# Substitutions in a nanobody designed against an NAD(P)H azoreductase

The target was an NAD(P)H azoreductase from Amycolatopsis sp. CA-230715, possibly a single domain of it, and the binder was a 112-residue nanobody. Every structure and change in binding described here was predicted, and none was measured.

Target sequence: MRPGAFAYNTIRLWGETIRRESVVRSPYGDARIAPMHEADIAAVAVTALLDDGHAGAKYVLTGPESLSQREQVEIIGKATGRTIRFEELTEEQAERDGVPTMPLDYLRSAVGAPAEILPTIAEVTGRPARTFAEWAEDHAGDFR

Starting design: EVQLVESGGGLVQAGGSLRLSCVASGIEDGLLGMAWYRQPPGNERDWVATIVGDIPLYADSVKGRFTVSRDNAKNTLYLQMNSLEPEDTATYYCWDWFNEIWGQGTLVTVSS

A model of the two together, with the target as the first chain:
């Protein structure tokens, strides 16, 4: 499972600058990931525990949508009623300024193609995976 | 490089308490999907507890006695273990679900 796949990570990466300045600063705005709602991940863990006594550590999970970082910021903006700017950085700028990012090699590799979408959450839990818009509504308060 | 270092293990009498810590370094994802496992002597690692975002999950054998939590400001995962039993004797490992990295473990011995 990839570190940047949790939608919840956007709070750590972007929450302070969104609250303070209505801005996200990051390299690779066009990098695409498939963010997962933590409730879906928890539901998979529960299901795995009931089936074989393990917390689902071996499952490969994705969210249901291939979204660029820019698209995620726009969705958070809609959920919060804020206009949030995306300010593109180079890797050097992000490192120099200490900007929290997903791993740079992961972001770099995620430009130029859709993120892989797997049906695993739906197959394991029996319900459709939650969208990033749904996640952003659930967490709008973390960005206000 | 991501590293996890557990601490807080030791010898404790049955009925006692310990709090384990797992300090993470090199992690960019804020300890979002973390777990505790334990390996009793001569046995395989068993799942103990998981925390996903704000959602804790527990093995039936530890529910009500153990509490998993995290402090993202300190990059630390905790396991509060109360009402310890000799069957809780094990090496306890923290595990980062996303990075698939184990810590080195901390030994807990519960004497009767």
């Amino acid at each position: 499972m990839r570190p940047g796949a949790f939608a919840y990570n956007t709070i750590r990466l972007w929450g302070e600058t969104i609250r303070r300045e209505s801005v996200v600063r990051s390299p690779y705005g066009d990098a695409r990931i498939a963010p997962m709602h933590e409730a879906d991940i928890a539901a998979v863990a529960v299901t795995a525990l009931l089936d074989d006594g393990h917390a689902g550590a071996k499952y490969v999970l994705t969210g249901p949508e291939s979204l660029s970082q820019r698209e995620q910021v726009e969705i958070i903006g809609k959920a919060t009623g804020r206009t949030i700017r995306f300010e593109e950085l180079t890797e050097e700028q992000a490192e120099r300024d200490g900007v929290p990012t997903m791993p740079l090699d992961y972001l770099r590799s995620a430009v130029g193609a859709p993120a892989e979408i797997l049906p695993t959450i739906a197959e394991v839990t029996g319900r459709p995976a939650r969208t990033f818009a749904e996640w952003a509504e659930d967490h709008a308060g973390d960005f206000r | 490089e991501v590293q996890l270092v557990e601490s807080g293990g030791g010898l404790v009498q049955a009925g006692g308490s310990l709090r384990l810590s797992c300090v993470a370094s090199g992690i960019e994802d804020g300890l979002l999907g973390m777990a505790w496992y334990r390996q009793p002597p001569g046995n395989e690692r068993d799942w103990v507890a998981t925390i996903v975002g704000d959602i804790p999950l527990y093995a039936d054998s530890v529910k009500g006695r153990f509490t998993v939590s995290r402090d993202n400001a300190k990059n630390t995962l905790y396991l509060q273990m109360n009402s310890l039993e000799p069957e809780d004797t094990a090496t306890y490992y923290c595990w980062d679900w996303f990075n698939e990295i184990w810590g080195q473990g901390t030994l807990v011995t519960v004497s009767s």

Residues are numbered sequentially along each chain, without an antibody scheme.

In the starting model, CDR1 lay by the target's N-terminal region: binder Leu32 rested against target Phe6 and Tyr8, and the backbone of binder Glu28 hydrogen-bonded to target Arg12. In CDR2, Asp54 hydrogen-bonded to target Tyr8, while Val52, Ile55 and Leu57 followed the target helix from Glu38 to Val46. Framework Trp47 met target Leu49. In CDR3, Trp97 and Phe98 together covered the target's N-terminus and a nearby nonpolar patch.

## 1. D29T/E100K

Given D29T/E100K, the binder was predicted to bind worse than the starting design. Binder Asp29 had only grazed target Pro3, Asn9 and Arg12, and binder Glu100 had grazed target Met1. The mutant could not be placed reliably, and such faint contacts did not explain why.

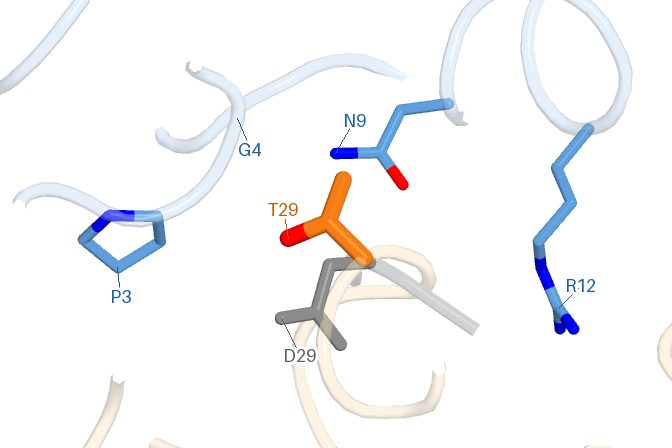
D29T near target Pro3, Asn9 and Arg12, with the old side chain gray, the new one orange and target residues blue. Throughout, dashed lines are the polar contacts of just the one model drawn; only those that persist from model to model count as bonds in the text.

## 2. D54V/W95A

In the D54V/W95A mutant, the predicted interaction was greatly weakened, with no dependable binding mode. Valine could not supply the hydrogen bond from binder Asp54 to target Tyr8. Trp95 in CDR3 had merely brushed target Ala57, but its ring may have supported the binder's own loop. Either loss could have mattered.

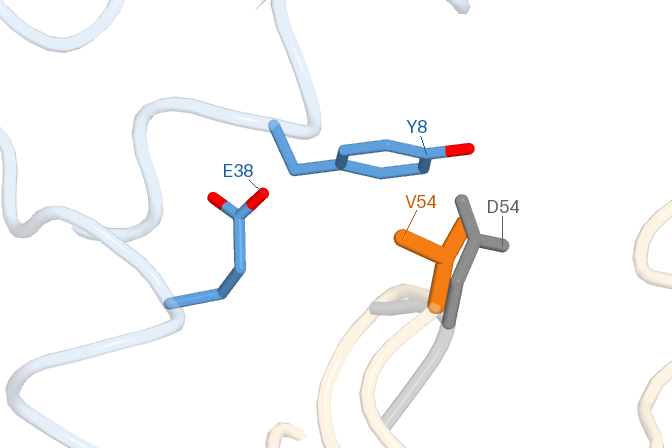
D54V beside target Tyr8 and Glu38.

## 3. I55F

I55F was predicted to reduce affinity. Binder Ile55 had rested on target Glu38, Ala39 and Ala42, whereas the mutant's position was uncertain. Alanines leave a helix face shallow, and a rigid aromatic ring may have fitted it less well than a compact branched chain.

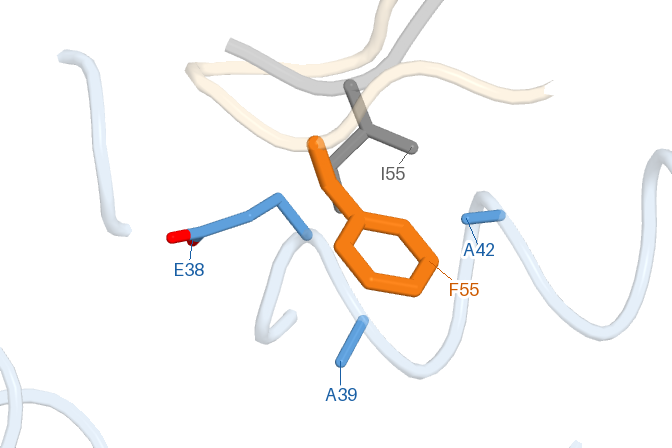
I55F against target Glu38, Ala39 and Ala42.

## 4. I55V/W97L

With I55V/W97L, the binder was expected to bind far worse. Binder Trp97 had spanned target Met1, Ile41, Ala45, Gly56 and Ala57, and no trustworthy arrangement emerged for the mutant. Both substitutions shrank nonpolar side chains, plausibly reducing the buried surface.

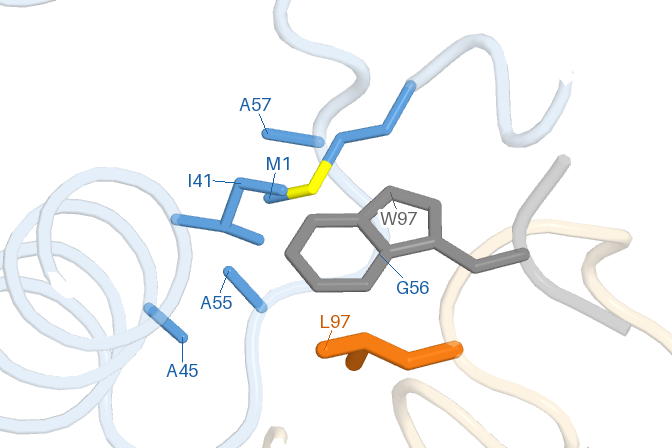
W97L among target Met1, Ile41, Ala45, Gly56 and Ala57.

## 5. G53W/E100F

In the G53W/E100F mutant, the modelled interaction was much weaker and its geometry unresolved. Binder Gly53 had sat just within reach of target Tyr8, and Glu100 at the fringe by target Met1. Tryptophan may have crowded the CDR2 turn, although the phenylalanine could also have contributed.

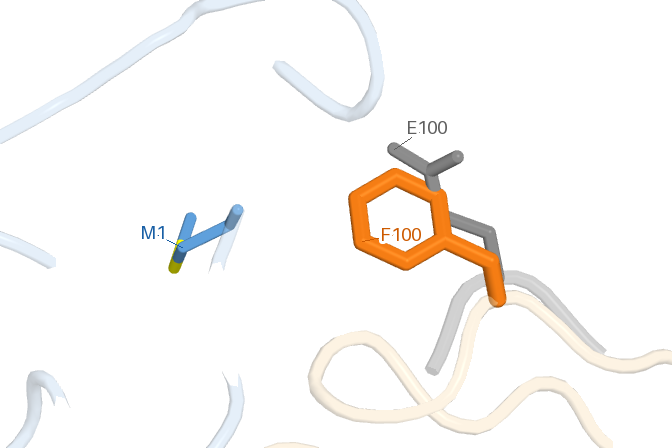
E100F near target Met1, with the mutant superimposed on the earlier design's pose.

## 6. L57M/F98N

L57M/F98N was an affinity-reducing change in the prediction, and left the binder without a clear placement. Binder Leu57 had contacted target Val46, and Phe98 had covered target Met1, Arg2, Pro3 and Phe6. Polar asparagine probably suited that largely nonpolar patch poorly, but it was not tested alone.

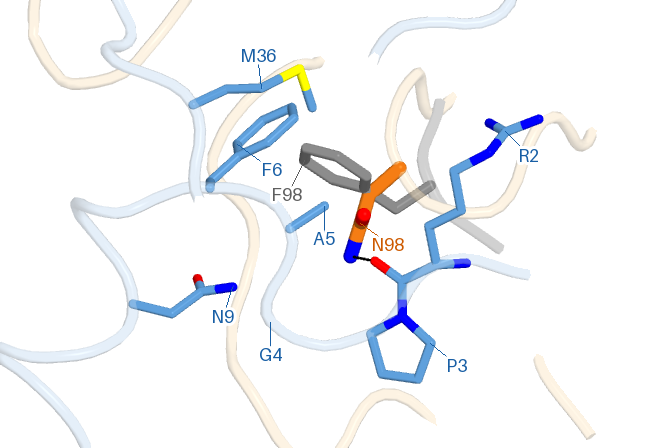
F98N near target Arg2, Pro3 and Phe6.

## 7. T50L/F98I

Given T50L/F98I, the binder was predicted to bind better, and this mutant became the best design so far. Binder Ile98 kept target Pro3 and Phe6 but gave up Met1 and Arg2. Position 50 in CDR2 exchanged a marginal contact with target Ala55 for one with Ala45. Binder Asp54 lost its hydrogen bond to target Tyr8 and lay near the like-charged target Glu38. Aliphatic side chains may have fitted this surface better, but the contacts did not account for the gain.

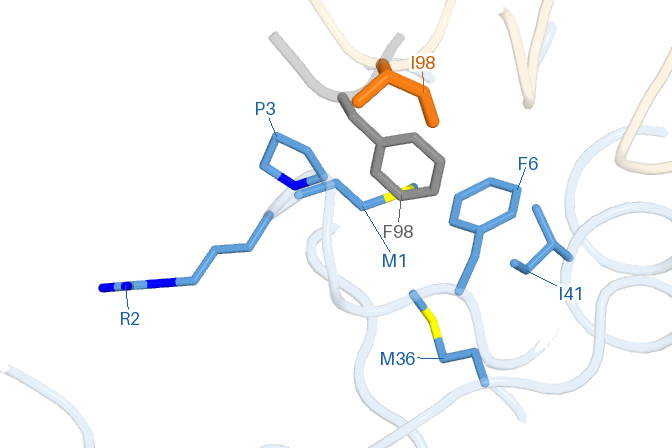
F98I beside target Met1, Arg2, Pro3 and Phe6.

## 8. D54S/W97Y

In the D54S/W97Y mutant, the predicted interaction fell far below that of the T50L/F98I design, and no reliable complex was found. In that design, binder Trp97 lay against target Ile41, Ala45 and Ala55 through Ala57, hydrogen-bonding to the Gly56 backbone. Tyrosine's hydroxyl may have fitted poorly there. Removing the charge at binder position 54, beside target Glu38, did not rescue the pair.

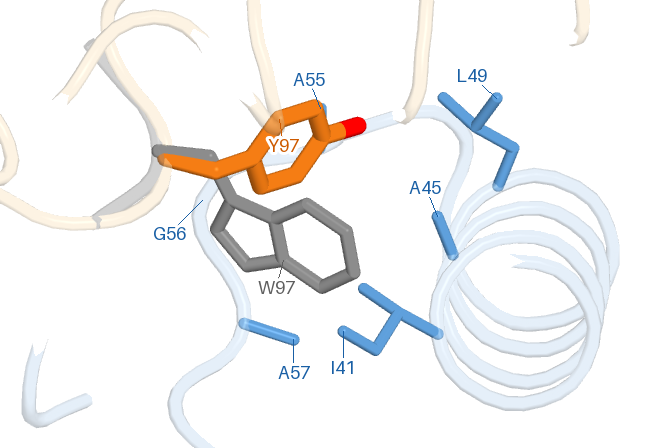
W97Y among target Ile41, Ala45, Ala55, Gly56 and Ala57.

## 9. D54N/W97L

D54N/W97L was computed to lower affinity. Binder Asn54 stayed against target Tyr8 and removed the like-charge pairing with target Glu38. Binder Leu97 contacted only target Met1, giving up the tryptophan's patch and hydrogen bond, possibly without compensation elsewhere.

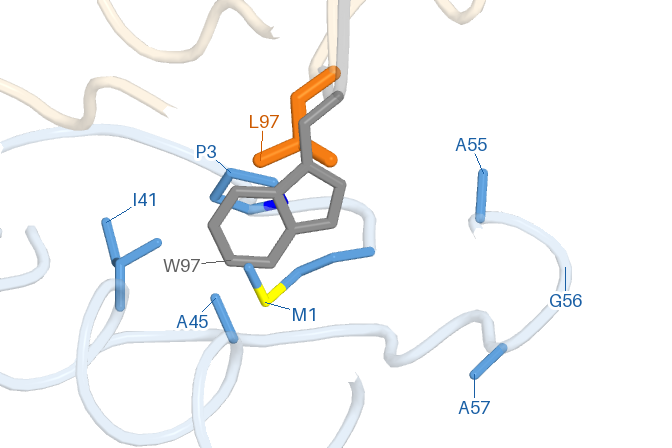
W97L near target Met1, Ile41, Ala45 and Gly56.

## 10. G53S

With G53S alone, the binder was expected to bind far worse. Binder Gly53 had scarcely contacted target Tyr8 and Glu38, yet the mutant had no convincing binding mode. Together with G53W/E100F, this suggested that the turn needed glycine's backbone freedom or had no room for a side chain.

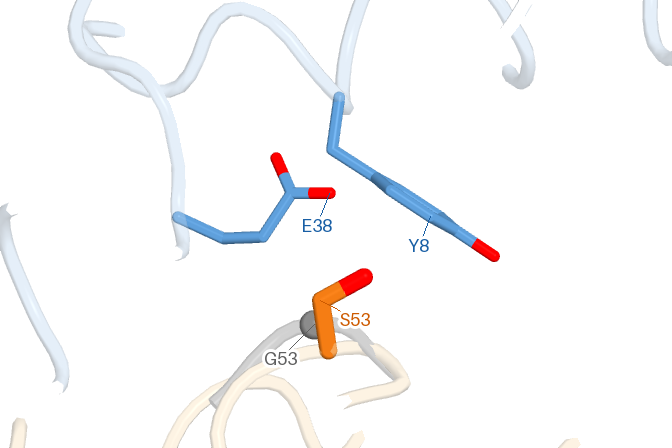
G53S near target Tyr8 and Glu38.

## 11. D29S/L50F

In the D29S/L50F mutant, the modelled interaction was weakened. Binder Ser29 kept the aspartate's contact with target Pro3, Phe50 pressed more closely on target Ala45 than leucine had, and Asp54 regained its hydrogen bond to target Tyr8. These apparently favorable contacts left the decline unexplained.

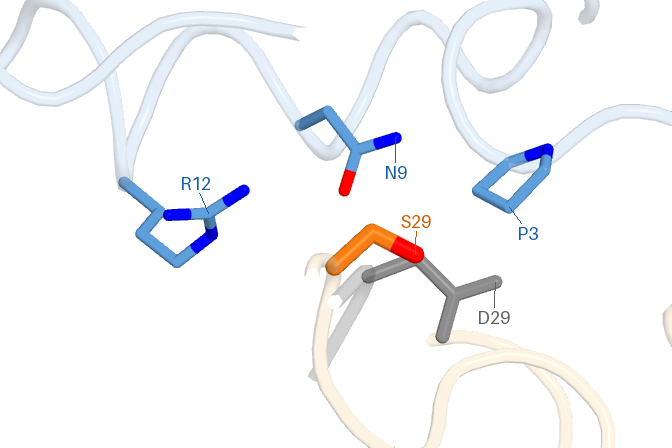
D29S near target Pro3, Asn9 and Arg12.

## 12. D29E/D54V

D29E/D54V was predicted to reduce affinity sharply, and the mutant's orientation was uncertain. Glutamate lengthened the binder's acidic side chain by target Pro3, while valine put a branched, nonpolar group beside target Tyr8 and Glu38. Both mutants carrying D54V had fared very poorly, which cast suspicion on it without isolating it.

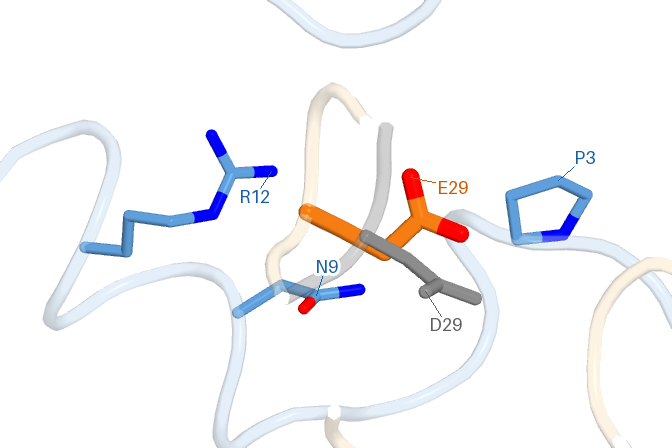
D29E near target Pro3, Asn9 and Arg12.

## 13. I55V/W97L

Given I55V/W97L, now on the T50L/F98I background, the binder was again predicted to bind far worse, with no credible placement. Valine shortened the side chain on target Glu38, Ala39 and Ala42, and leucine could not hydrogen-bond to target Gly56 as tryptophan had. Leu97 had allowed a defined complex alongside D54N, so trimming binder Ile55 may have added to the damage.

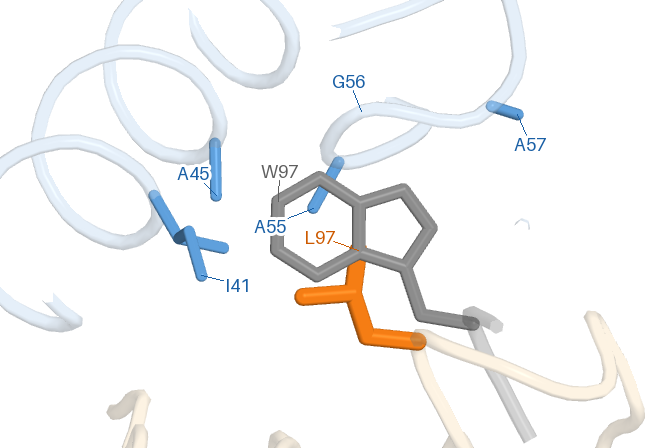
W97L among target Ile41, Ala45, Ala55, Gly56 and Ala57.

## 14. W97M

In the W97M mutant, the predicted interaction was strengthened, making it the best design so far. Binder Met97 contacted only target Met1, abandoning the tryptophan's patch, and binder Leu57 lost a contact with target Ala42. However, binder Trp95 and framework Tyr37 now lay against target His54, with Tyr37 also hydrogen-bonding to it.

Flexible, unbranched methionine may have let the binder settle toward that loop. Leu97 had also reached Met1 without these gains, so that contact alone was unlikely to be the cause.

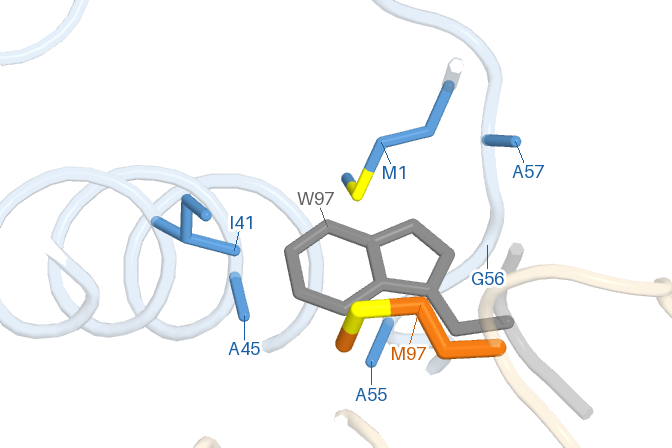
W97M near target Met1, Ile41, Ala45 and Gly56.

## 15. D54S

D54S was roughly affinity-neutral in the prediction and was not carried forward. Binder Ser54 still lay against target Tyr8, and the like-charge pairing with target Glu38 disappeared. That repulsion therefore seemed to cost little. The result also pointed to tyrosine as the likelier problem in D54S/W97Y, although the backgrounds differed.

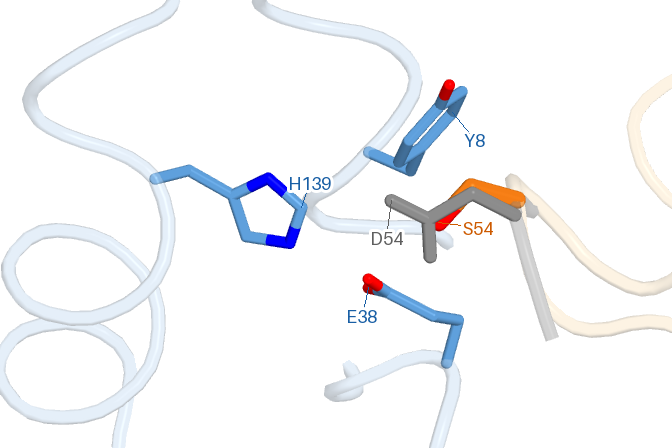
D54S beside target Tyr8 and Glu38.

## 16. D29Y/V52I

With D29Y/V52I, the binder was expected to bind better than the W97M design, and both substitutions were kept. Binder Tyr29 retained target Pro3, reached target Pro103 and made a backbone hydrogen bond to target Arg12. Aromatic rings often stack well on proline. Binder Ile52 met the same target residues as valine (Phe6, Glu38, Ile41 and Ala42), perhaps filling the space more fully.

Elsewhere, binder Leu32 gained target Pro3, binder Asp54 and framework Arg70 hydrogen-bonded to target Tyr8, and the like-charge contact with target Glu38 was gone. The credit could not be divided between the substitutions.

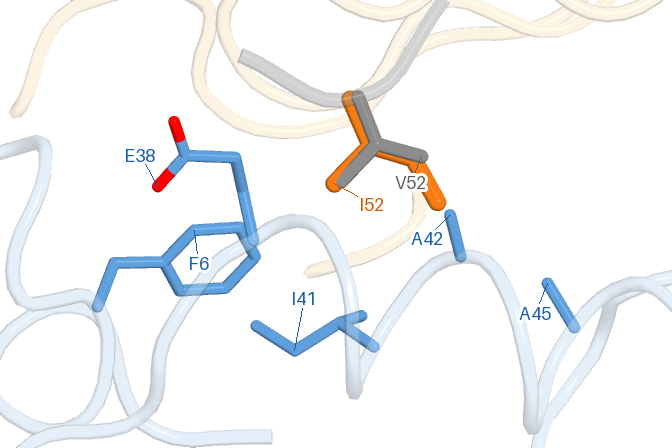
V52I among target Phe6, Glu38, Ile41 and Ala42.

## The final design

The best design overall carried D29Y/T50L/V52I/W97M/F98I. It was predicted to bind far better than the start, with a confidently modelled interface.

Final sequence: EVQLVESGGGLVQAGGSLRLSCVASGIEYGLLGMAWYRQPPGNERDWVALIIGDIPLYADSVKGRFTVSRDNAKNTLYLQMNSLEPEDTATYYCWDMINEIWGQGTLVTVSS

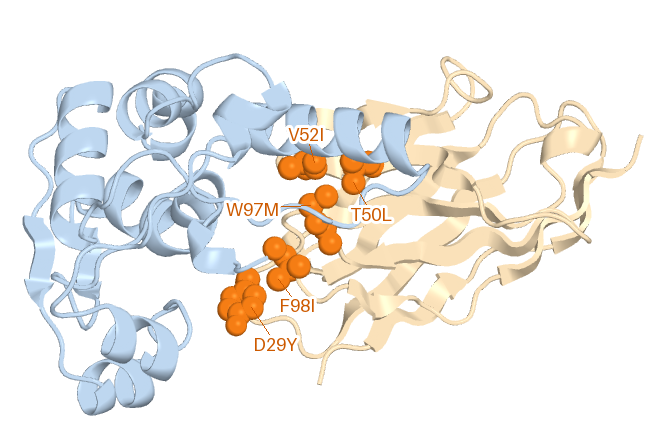
The final complex, with the target pale blue, the binder pale orange and side chains that differ from the start as orange spheres.

## What the target wants from a binder

The predictions favored nonpolar cover for target Pro3, Phe6 and the helix from Glu38 to Leu49. Aliphatic residues at binder positions 32, 52, 55, 57 and 98 supplied it, with Trp47 at one end and Tyr29 reaching target Pro103. Hydrogen bonds tied the CDR1 backbone to target Arg12, binder Asp54 and Arg70 to target Tyr8, and binder Tyr37 to target His54. Methionine was preferred at position 97, apparently helping Tyr37 and Trp95 engage the His54 loop, and position 54 tolerated a small polar residue.

The clearest changes to avoid were replacing binder Gly53 and putting phenylalanine in place of Ile55. Valine at 54 or 55, leucine or tyrosine at 97, asparagine at 98 and phenylalanine at 50 were also disfavored, though only in pairs. Extra bulk or closer contact did not reliably improve predicted binding.